# Antibody substitutions against PqqD

The target is pyrroloquinoline quinone biosynthesis protein PqqD from Actinomycetes.

Target sequence: MNTGHRVPRRVLGVRVRRVSGDLVIGIDTDALELTDVARLIYESADGRNRVADIVDIVAAAYDADPAEVSVDVREFLDDLAGRGVVEWAVEEPFR

Starting antibody Fv, with heavy (H:) and light (L:) chains each numbered sequentially: VH: QVQLVQSGAEVKKPGASVKVSCKASGYTFKLNEVNWMRQAPGQGLEWMGWILPHKSFTTYADKFQGRVTFTLDTSISTAYMELSRLRSDDTAVYYCARLRLIGVNSGTGLDIWGQGTLVTVSS VL: DVVMTQSPLSLPVTLGQPASISCRSSQSLLSDGGNTYLHWYLQKPGQSPQLLIYLVSNRASGVPDRFSGSGSGTDFTLKISRVEAEDVGVYYCMQRLGDPYTFGQGTKLEIK

A model of the two together, with the target as the first chain:
């Protein structure tokens, strides 16, 4: 499935804190630790960047191959959406 | 399609060195750890250390400090483990494995493993 | 170093019966971020290890729901509700909280 056009947006009201430079996101009784690259992806989900834009941001920041980065970014954003900490703007199929 | 493919089996004499390669495909090599483990015949798994490609930062288990070196060729998405001053008790299957750092909670553990490389150190 | 101790080391089981494997760590595996860095691996005969359970209780992709993990602090358990022939192999717990990462001794599951 081609998902590079989707626009991810961080869910409002999710509890977020920093611990030693990492982000910790509280959902129910769970805590999600986001470090380094994962943090950059989450913070780039601003409701304006498309998935493809986030791929380019990460690839540039780490001088990495966009094709490889695309696989990891899409998989991670889908995981975050499934956990309710990211949502898809109008073009994302409702889950 | 995500995979780690290791170099073939090696037979070495005591005192020699061995260099095992681990070629990654299907994921962002630069942004995920490569961990190295070994398993002696009939024994359990033993962690040797890791390397993080984009920072070239390494950690070696104390047992191997001074004998093991991890290196990279990022242009071909390949990690290398070199073990020197080989002894007969270094005979083992050597594994590389990915720790996925692009994910929550530092990924999902060592989720993709290479097929293993048998290194035999003959007396 | 964190010592990981598994029991039993040998586990013969009748097909279709439950199985349970214990793993104990010499210190807490709870991170500052609130997660417990305990993983389970299965090494089937002649194969590389494969990730089975991560962070105590999460099944890796493709792992059947008959596998479950539980525990906290220093005591952890892997359960198989109904053992199948494909479950034969050596099970390892592993901690990844601090260097060095360490594995339990392994539990060999066999069908009797």
């Amino acid at each position: 499935m081609n998902t590079g056009h989707r626009v991810p947006r961080r869910v409002l009201g999710v509890r977020v804190r920093r611990v030693s430079g990492d982000l910790v996101i509280g959902i129910d009784t769970d805590a999600l630790e986001l470090t380094d690259v994962a943090r950059l992806i989450y913070e780039s989900a601003d409701g304006r960047n498309r998935v493809a834009d986030i791929v380019d941001i990460v690839a540039a920041a780490y001088d990495a191959d966009p094709a490889e980065v695309s696989v990891d970014v899409r998989e991670f954003l889908d995981d975050l959406a499934g956990r309710g900490v990211v949502e898809w703007a109008v073009e994302e199929p409702f889950r | 399609q995500v995979q780690l493919v290791q170099s073939g089996a090696e037979v070495k004499k005591p005192g020699a060195s061995v260099k095992v390669s681990c070629k990654a495909s299907g994921y962002t090599f630069k942004l995920n750890e490569v961990n190295w483990m070994r398993q002696a015949p009939g024994q359990g798994l033993e962690w040797m250390g890791w390397i993080l490609p984009h920072k070239s930062f390494t950690t070696y288990a104390d047992k191997f400090q001074g004998r093991v070196t991890f290196t990279l060729d990022t242009s071909i998405s390949t990690a290398y483990m070199e073990l020197s001053r080989l002894r007969s008790d270094d005979t083992a299957v050597y594994y590389c494995a990915r720790l996925r750092l692009i994910g929550v909670n530092s990924g999902t553990g060592l989720d993709i493993w290479g097929q293993g490389t048998l290194v035999t150190v003959s007396s | 170093d964190v010592v990981m101790t598994q029991s039993p080391l040998s586990l013969p089981v009748t097909l279709g019966q439950p199985a349970s494997i214990s793993c104990r760590s010499s210190q807490s595996l709870l991170s500052d971020g609130g997660n417990t860095y305990l993983h389970w691996y299965l090494q089937k005969p002649g194969q590389s290890p494969q990730l089975l359970i991560y962070l105590v209780s999460n099944r890796a992709s493709g792992v059947p729901d008959r596998f479950s993990g539980s525990g906290s602090g220093t005591d952890f358990t892997l359960k198989i509700s109904r053992v199948e022939a494909e479950d034969v192999g050596v099970y390892y717990c592993m901690q990844r909280l601090g260097d060095p990462y360490t594995f339990g001794q392994g539990t060999k599951l066999e069908i009797k």

All structures and effects on binding here are computed estimates, not measurements.

## Variant 1

The starting design, the first reference, has no reliably modelled position on the target, so its contacts are unknown. What's the verdict on H:valine 104 to phenylalanine, H:asparagine 105 to histidine and L:serine 31 to tyrosine?

Prediction: Unfavourable, with weaker binding expected. Adding rings to CDR-H3 and CDR-L1 leaves the placement uncertain, so contacts cannot explain the loss.

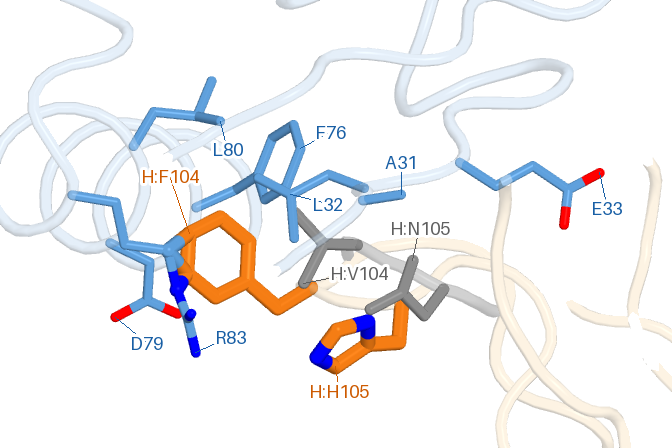
H:valine 104 to phenylalanine and H:asparagine 105 to histidine, with old side chains gray, new ones orange, and target residues including Leu32, Glu33 and Phe76 blue. Each close-up shows one of several predicted models, with close polar atoms joined by dashes; only those that persist from model to model count as bonds in the text.

## Variant 2

Does L:tyrosine 37 to aspartate, in CDR-L1, give a poorer predicted binder than the reference?

Prediction: Yes, a poorer one. A small acid replaces an aromatic ring, but without a dependable complex the cause stays open.

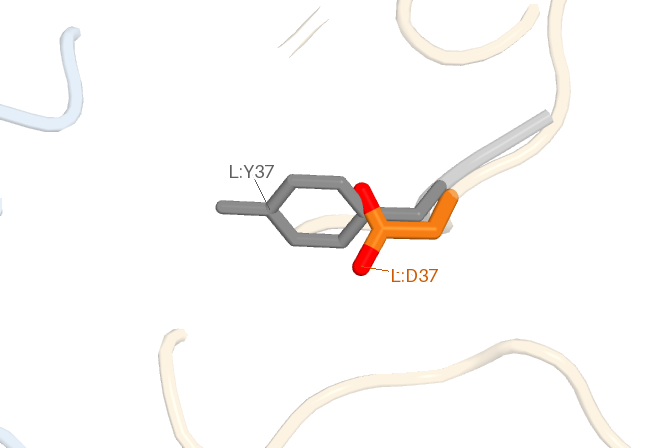
L:tyrosine 37 to aspartate, with the old binder overlaid on the new pose and no target residue near enough to draw.

## Variant 3

Would you keep or drop a variant combining H:lysine 30 to asparagine, H:valine 104 to tyrosine and L:aspartate 32 to histidine?

Prediction: Drop it; modelled binding suffers. It removes charges from CDR-H1 and CDR-L1 and adds bulk to CDR-H3, and these effects cannot be separated.

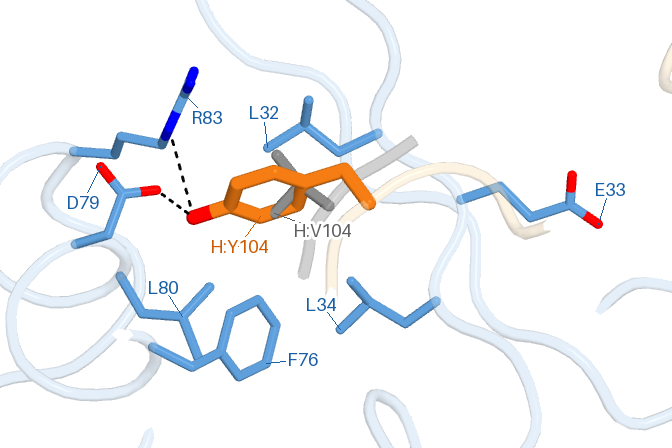
H:valine 104 to tyrosine, with target Leu32, Leu34 and Phe76.

## Variant 4

What's the verdict on H:serine 106 to alanine, in CDR-H3?

Prediction: Neutral. Computed binding is about unchanged, so the reference stays. The hydroxyl seems to matter little in this still unsettled complex.

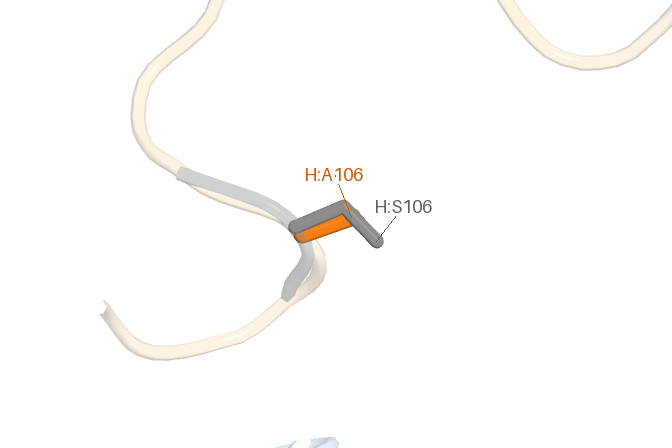
H:serine 106 to alanine, with no target residue close enough to show.

## Variant 5

Do H:threonine 28 to lysine, H:lysine 30 to arginine and H:asparagine 32 to histidine together make a poorer predicted binder?

Prediction: Yes, a poorer one. CDR-H1 becomes bulkier and more positive, though no trustworthy contacts link either property to the decline.

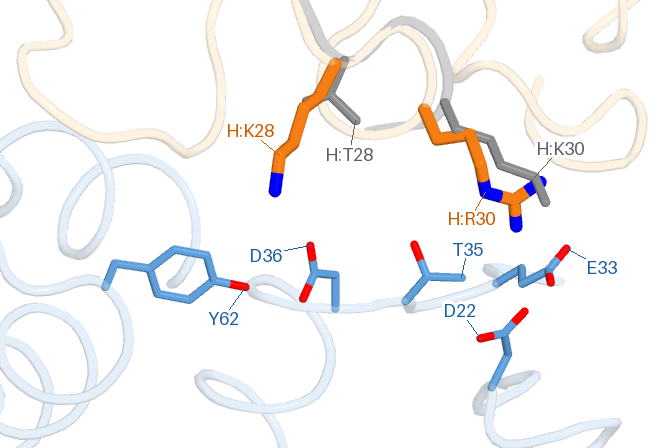
H:threonine 28 to lysine and H:lysine 30 to arginine, with target Asp22, Glu33 and Asp36, the old binder overlaid on the new pose.

## Variant 6

Would you keep or drop H:leucine 31 to histidine with H:serine 106 to tyrosine and L:tyrosine 37 to histidine?

Prediction: Drop them; binding is expected to suffer. Three loops change at once and the docking remains unclear, so no single substitution takes the blame.

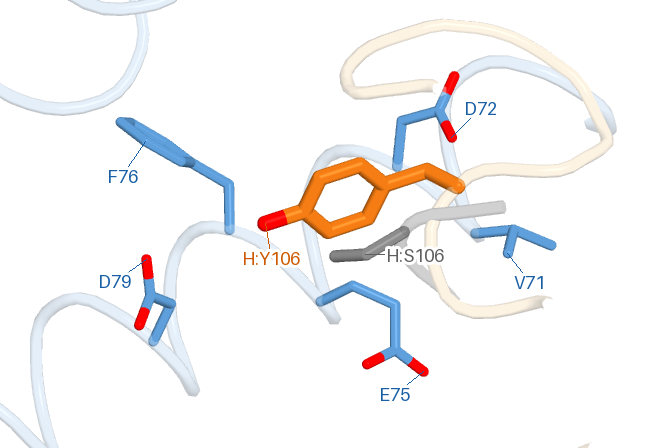
H:serine 106 to tyrosine, with target Asp72, Glu75 and Phe76, the old binder overlaid on the new pose.

## Variant 7

What's the verdict on H:lysine 30 to serine, H:lysine 55 to threonine and L:asparagine 35 to lysine?

Prediction: Unfavourable, with weaker modelled binding. The heavy chain loses positive charge and CDR-L1 gains some, but the structure is too uncertain to supply a reason.

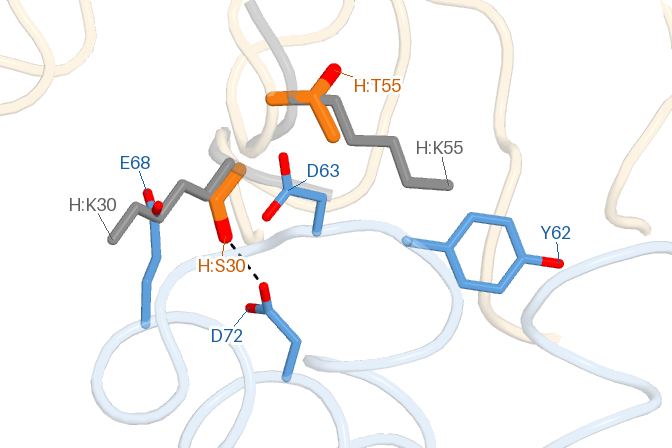
H:lysine 30 to serine and H:lysine 55 to threonine, with target Tyr62, Asp63, Glu68 and Asp72, the old binder overlaid on the new pose.

## Variant 8

Is a variant with H:threonine 28 to aspartate, H:lysine 55 to histidine and L:glycine 33 to serine a poorer predicted binder?

Prediction: Yes, it is poorer. A more negative binder may suit this acidic target less well, although no reliable contacts support that inference.

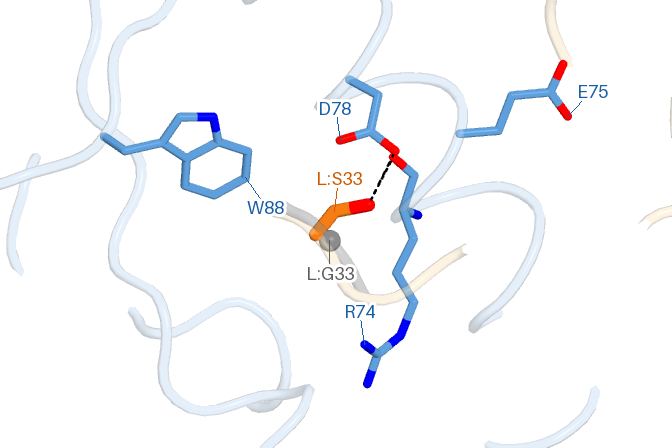
L:glycine 33 to serine, with target Arg74, Glu75, Asp78 and Trp88, the old binder overlaid on the new pose.

## Variant 9

Would you keep or drop H:leucine 52 to lysine, in CDR-H2?

Prediction: Keep it; computed binding improves greatly, and this becomes the reference. The antibody now takes a defined position, with H:Lys52 forming a salt bridge to target Asp36. That charge pair, which leucine cannot make, probably anchors the complex.

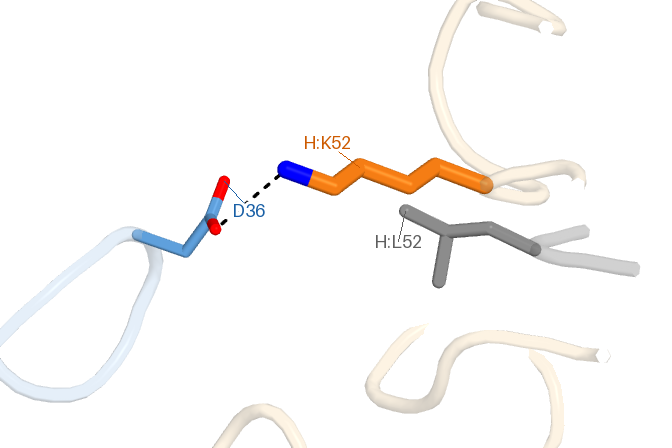
H:leucine 52 to lysine, with target Asp36.

## Variant 10

H:Leu31 rests against target Tyr62, Val69 and Asp72, and H:Leu101 against target Asp36. What's the verdict on H:leucine 31 to phenylalanine with H:leucine 101 to tyrosine?

Prediction: Unfavourable, with weaker binding expected. H:Phe31 additionally reaches target Val37 and Val58, and H:Arg100 gains a salt bridge to target Glu75. However, H:Tyr101 only grazes target Thr35 through Ala38, while H:Lys30, H:Val104 and L:Asp32 lose their packing against target Ala64, Phe76 and Val19, respectively. The larger rings may shift the whole fit.

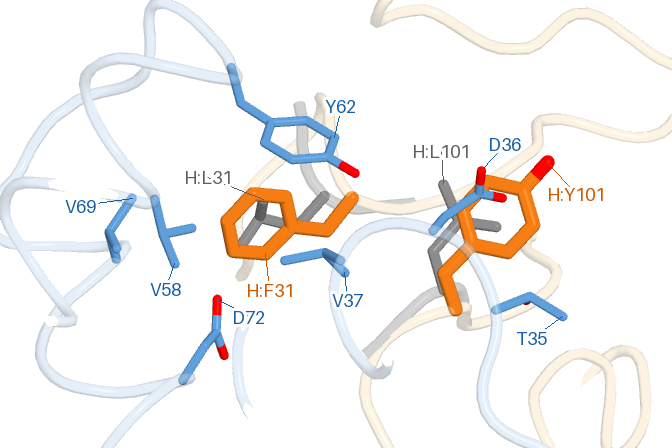
H:leucine 31 to phenylalanine and H:leucine 101 to tyrosine, with target Asp36, Val37, Tyr62 and Val69.

## Variant 11

H:Asn105 hydrogen-bonds to the backbone of target Glu33, and the backbone of L:Gly33 also bonds to that glutamate. Do H:asparagine 105 to isoleucine and L:glycine 33 to tyrosine make a poorer predicted binder?

Prediction: Yes, a poorer one. L:Tyr33 lies against target Val19, Val24 and Glu33 and hydrogen-bonds to target Asp22, but H:Ile105 merely brushes the strand. L:Ser31 loses its bond to target Glu33, and H:Val104 its contact with target Leu34. The new packing apparently cannot repay the broken hydrogen bonds.

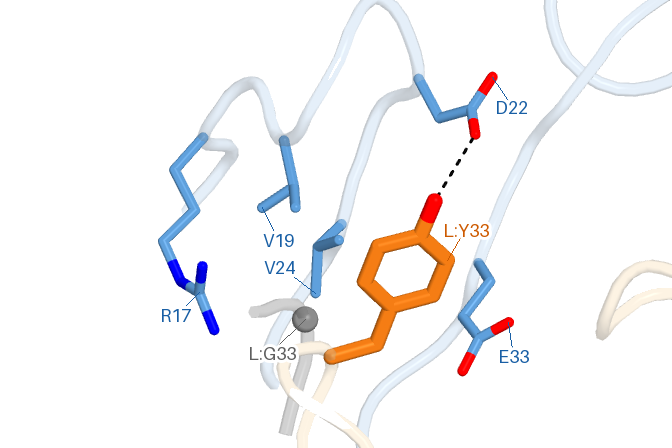
L:glycine 33 to tyrosine, with target Val19, Asp22, Val24 and Glu33.

## Variant 12

L:Tyr37 touches and hydrogen-bonds to target Glu33. Would you keep or drop L:tyrosine 37 to arginine?

Prediction: Either way; modelled binding hardly shifts, and the reference retains tyrosine. L:Arg37 forms a salt bridge with target Glu33, seemingly an even trade for the old interactions.

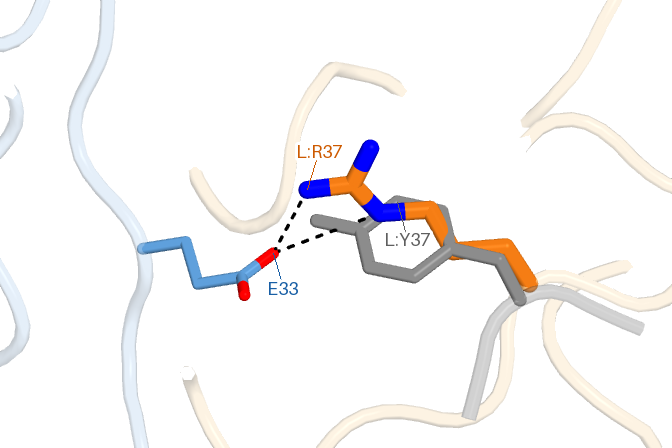
L:tyrosine 37 to arginine, with target Glu33.

## Variant 13

H:Pro53 makes no consistent target contact, and H:Ser106 only skims target Glu33 and Thr35. What's the verdict on H:proline 53 to valine with H:serine 106 to alanine?

Prediction: Favourable: computed binding improves, and both enter the reference. Their contacts are unchanged and do not explain the gain. Replacing proline might relax the loop beside H:Lys52, but that substitution is not tested alone, and the alanine's neutral result in variant 4 comes from a different background.

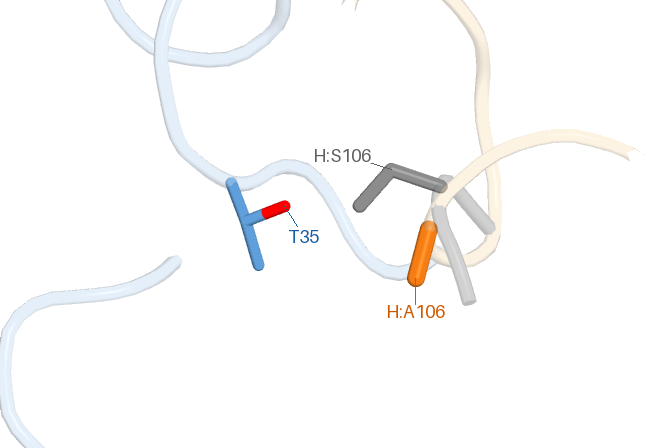
H:serine 106 to alanine, with target Thr35.

## Variant 14

H:Lys52 pairs with target Asp36, while H:Ala106 lightly touches target Glu33 and Thr35. Do H:lysine 52 to leucine and H:alanine 106 to serine make a poorer predicted binder?

Prediction: Yes, a far poorer one. H:Ser106 keeps the same faint contacts, but H:Leu52 scarcely reaches target Asp36. H:Leu31 and H:Leu101 lose packing against target Val69 and Asp36, and L:Asn35 loses its hydrogen bond to target Glu33. Together with variant 9, this points to the missing salt bridge as the main cause.

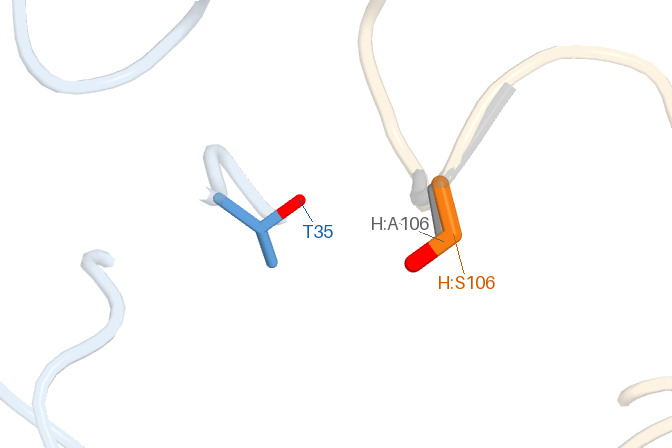
H:alanine 106 to serine, with target Thr35.

## Variant 15

H:Lys55 and H:Phe57 in CDR-H2 have no lasting target contacts, and L:Tyr37 hydrogen-bonds to target Glu33. Would you keep or drop H:lysine 55 to aspartate, H:phenylalanine 57 to lysine and L:tyrosine 37 to arginine?

Prediction: Keep them; expected binding improves, and all three join the reference. L:Arg37 makes a salt bridge to target Glu33, while L:Ser31 and L:Gly33 lose their bonds to it. Neither new heavy-chain residue engages the target steadily. Because arginine alone is neutral in variant 12, they may help indirectly, but the credit belongs to the combination.

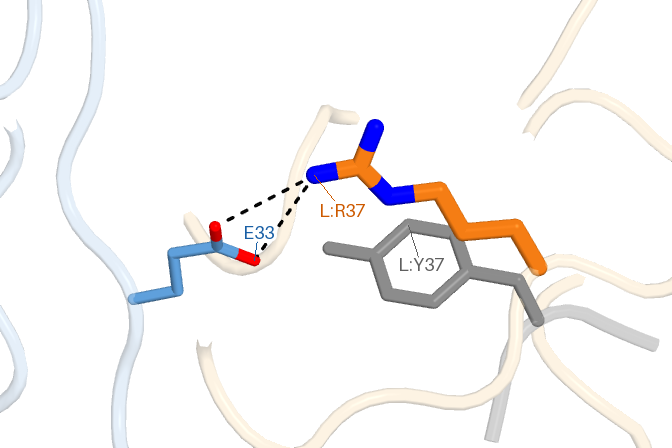
L:tyrosine 37 to arginine, with target Glu33.

## Variant 16

H:Gly103 grazes target Ala38 and Phe76, and H:Val104 nestles against target Leu32, Leu34 and Phe76. What's the verdict on H:glycine 103 to tryptophan with H:valine 104 to histidine?

Prediction: Unfavourable, with weaker computed binding. H:Trp103 meets target Phe76 and Asp79, but H:His104 holds no stable contact, and H:Leu31 loses target Val69. Polar histidine probably suits the hydrophobic patch poorly, or tryptophan may displace the loop.

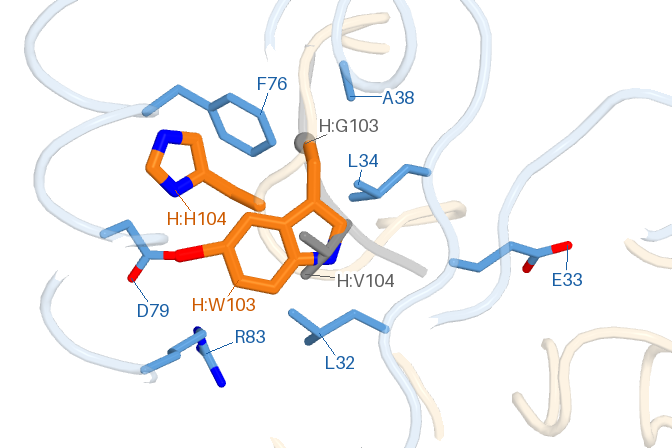
H:valine 104 to histidine and H:glycine 103 to tryptophan, with target Leu32, Leu34, Phe76 and Asp79, the old binder overlaid on the new pose.

## Variant 17

H:Thr28 hydrogen-bonds to target Asp72 and the backbone of target Glu68. H:Ile102 sits against target Val37, Ile41, Asp72 and Phe76, and L:Asp32 brushes target Val19. Do H:threonine 28 to isoleucine, H:isoleucine 102 to arginine and L:aspartate 32 to glutamine make a poorer predicted binder?

Prediction: Yes, a much poorer one. H:Arg102 gains salt bridges to target Asp72 and Glu75 but loses target Ile41. H:Ile28 still touches target Glu68, without the hydrogen bonds. L:Gln32 contacts target Val19 and bonds through its backbone to target Arg17. Losing threonine's hydroxyl and placing a charge against hydrophobic residues plausibly outweigh the gains.

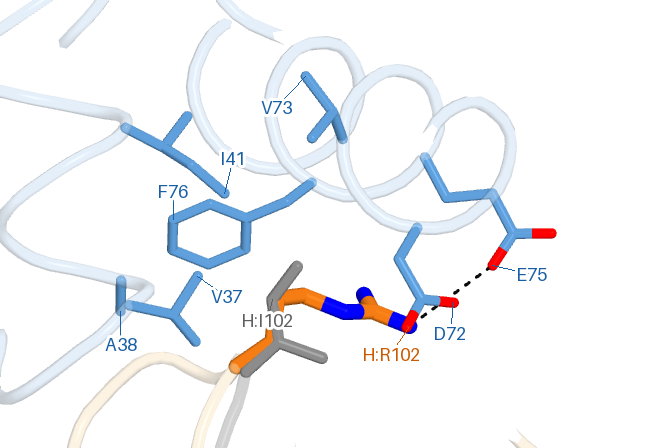
H:isoleucine 102 to arginine, with target Val37, Ile41, Asp72, Glu75 and Phe76.

## Variant 18

H:Ser56, in CDR-H2, has no persistent contact with the target. Would you keep or drop H:serine 56 to glycine?

Prediction: Either way; modelled binding is about the same, and serine stays. Glycine makes no regular contact either, which probably explains the indifference.

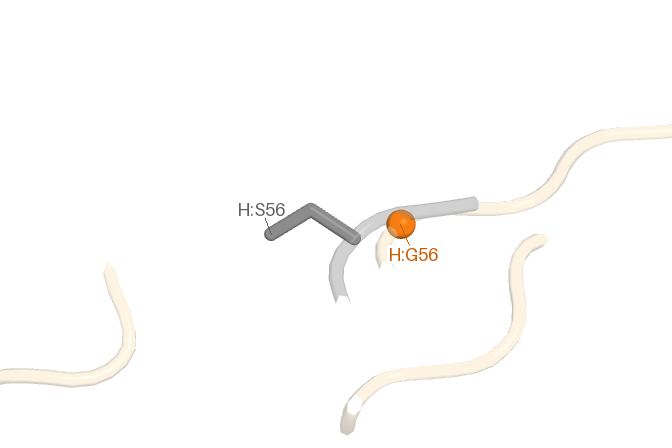
H:serine 56 to glycine, with no target residue near enough to draw.

## What the predictions favour

The best design is variant 15, predicted to bind far better than the start, with moderate confidence in its interface. Its new residues are H:Lys52, H:Val53, H:Asp55, H:Lys57, H:Ala106 and L:Arg37.

Final sequence: VH: QVQLVQSGAEVKKPGASVKVSCKASGYTFKLNEVNWMRQAPGQGLEWMGWIKVHDSKTTYADKFQGRVTFTLDTSISTAYMELSRLRSDDTAVYYCARLRLIGVNAGTGLDIWGQGTLVTVSS VL: DVVMTQSPLSLPVTLGQPASISCRSSQSLLSDGGNTRLHWYLQKPGQSPQLLIYLVSNRASGVPDRFSGSGSGTDFTLKISRVEAEDVGVYYCMQRLGDPYTFGQGTKLEIK

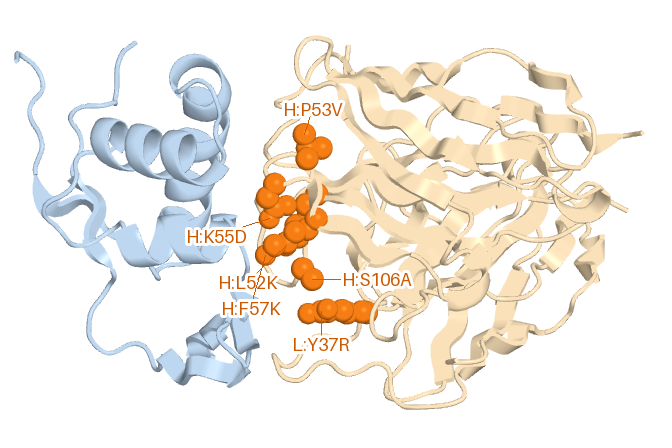
The whole final complex, with the target pale blue, the binder pale orange and side chains that differ from the start as orange spheres.

The clearest predicted preference is for a positive side chain, H:Lys52, opposite target Asp36. The predictions also favour medium-sized aliphatic residues: H:Leu31 against target Tyr62 and Val69, H:Leu101 against target Asp36, H:Ile102 against target Val37, Ile41 and Phe76, and H:Val104 against target Leu32, Leu34 and Phe76.

Polar partners complete the modelled interface. Target Glu33 takes hydrogen bonds from H:Asn105 and L:Asn35 and a salt bridge from L:Arg37, although tyrosine does about as well there in a direct comparison. H:Thr28 bonds to target Glu68 and Asp72, H:Lys30 pairs with target Asp63, and H:His54 rests on target Tyr62.

Above all, the predictions argue against losing H:Lys52. Less certainly, since the evidence comes from combined substitutions, they disfavour putting rings or charges at the aliphatic positions and replacing H:Thr28 or H:Asn105 with hydrophobic residues, even when the variant gains contacts elsewhere.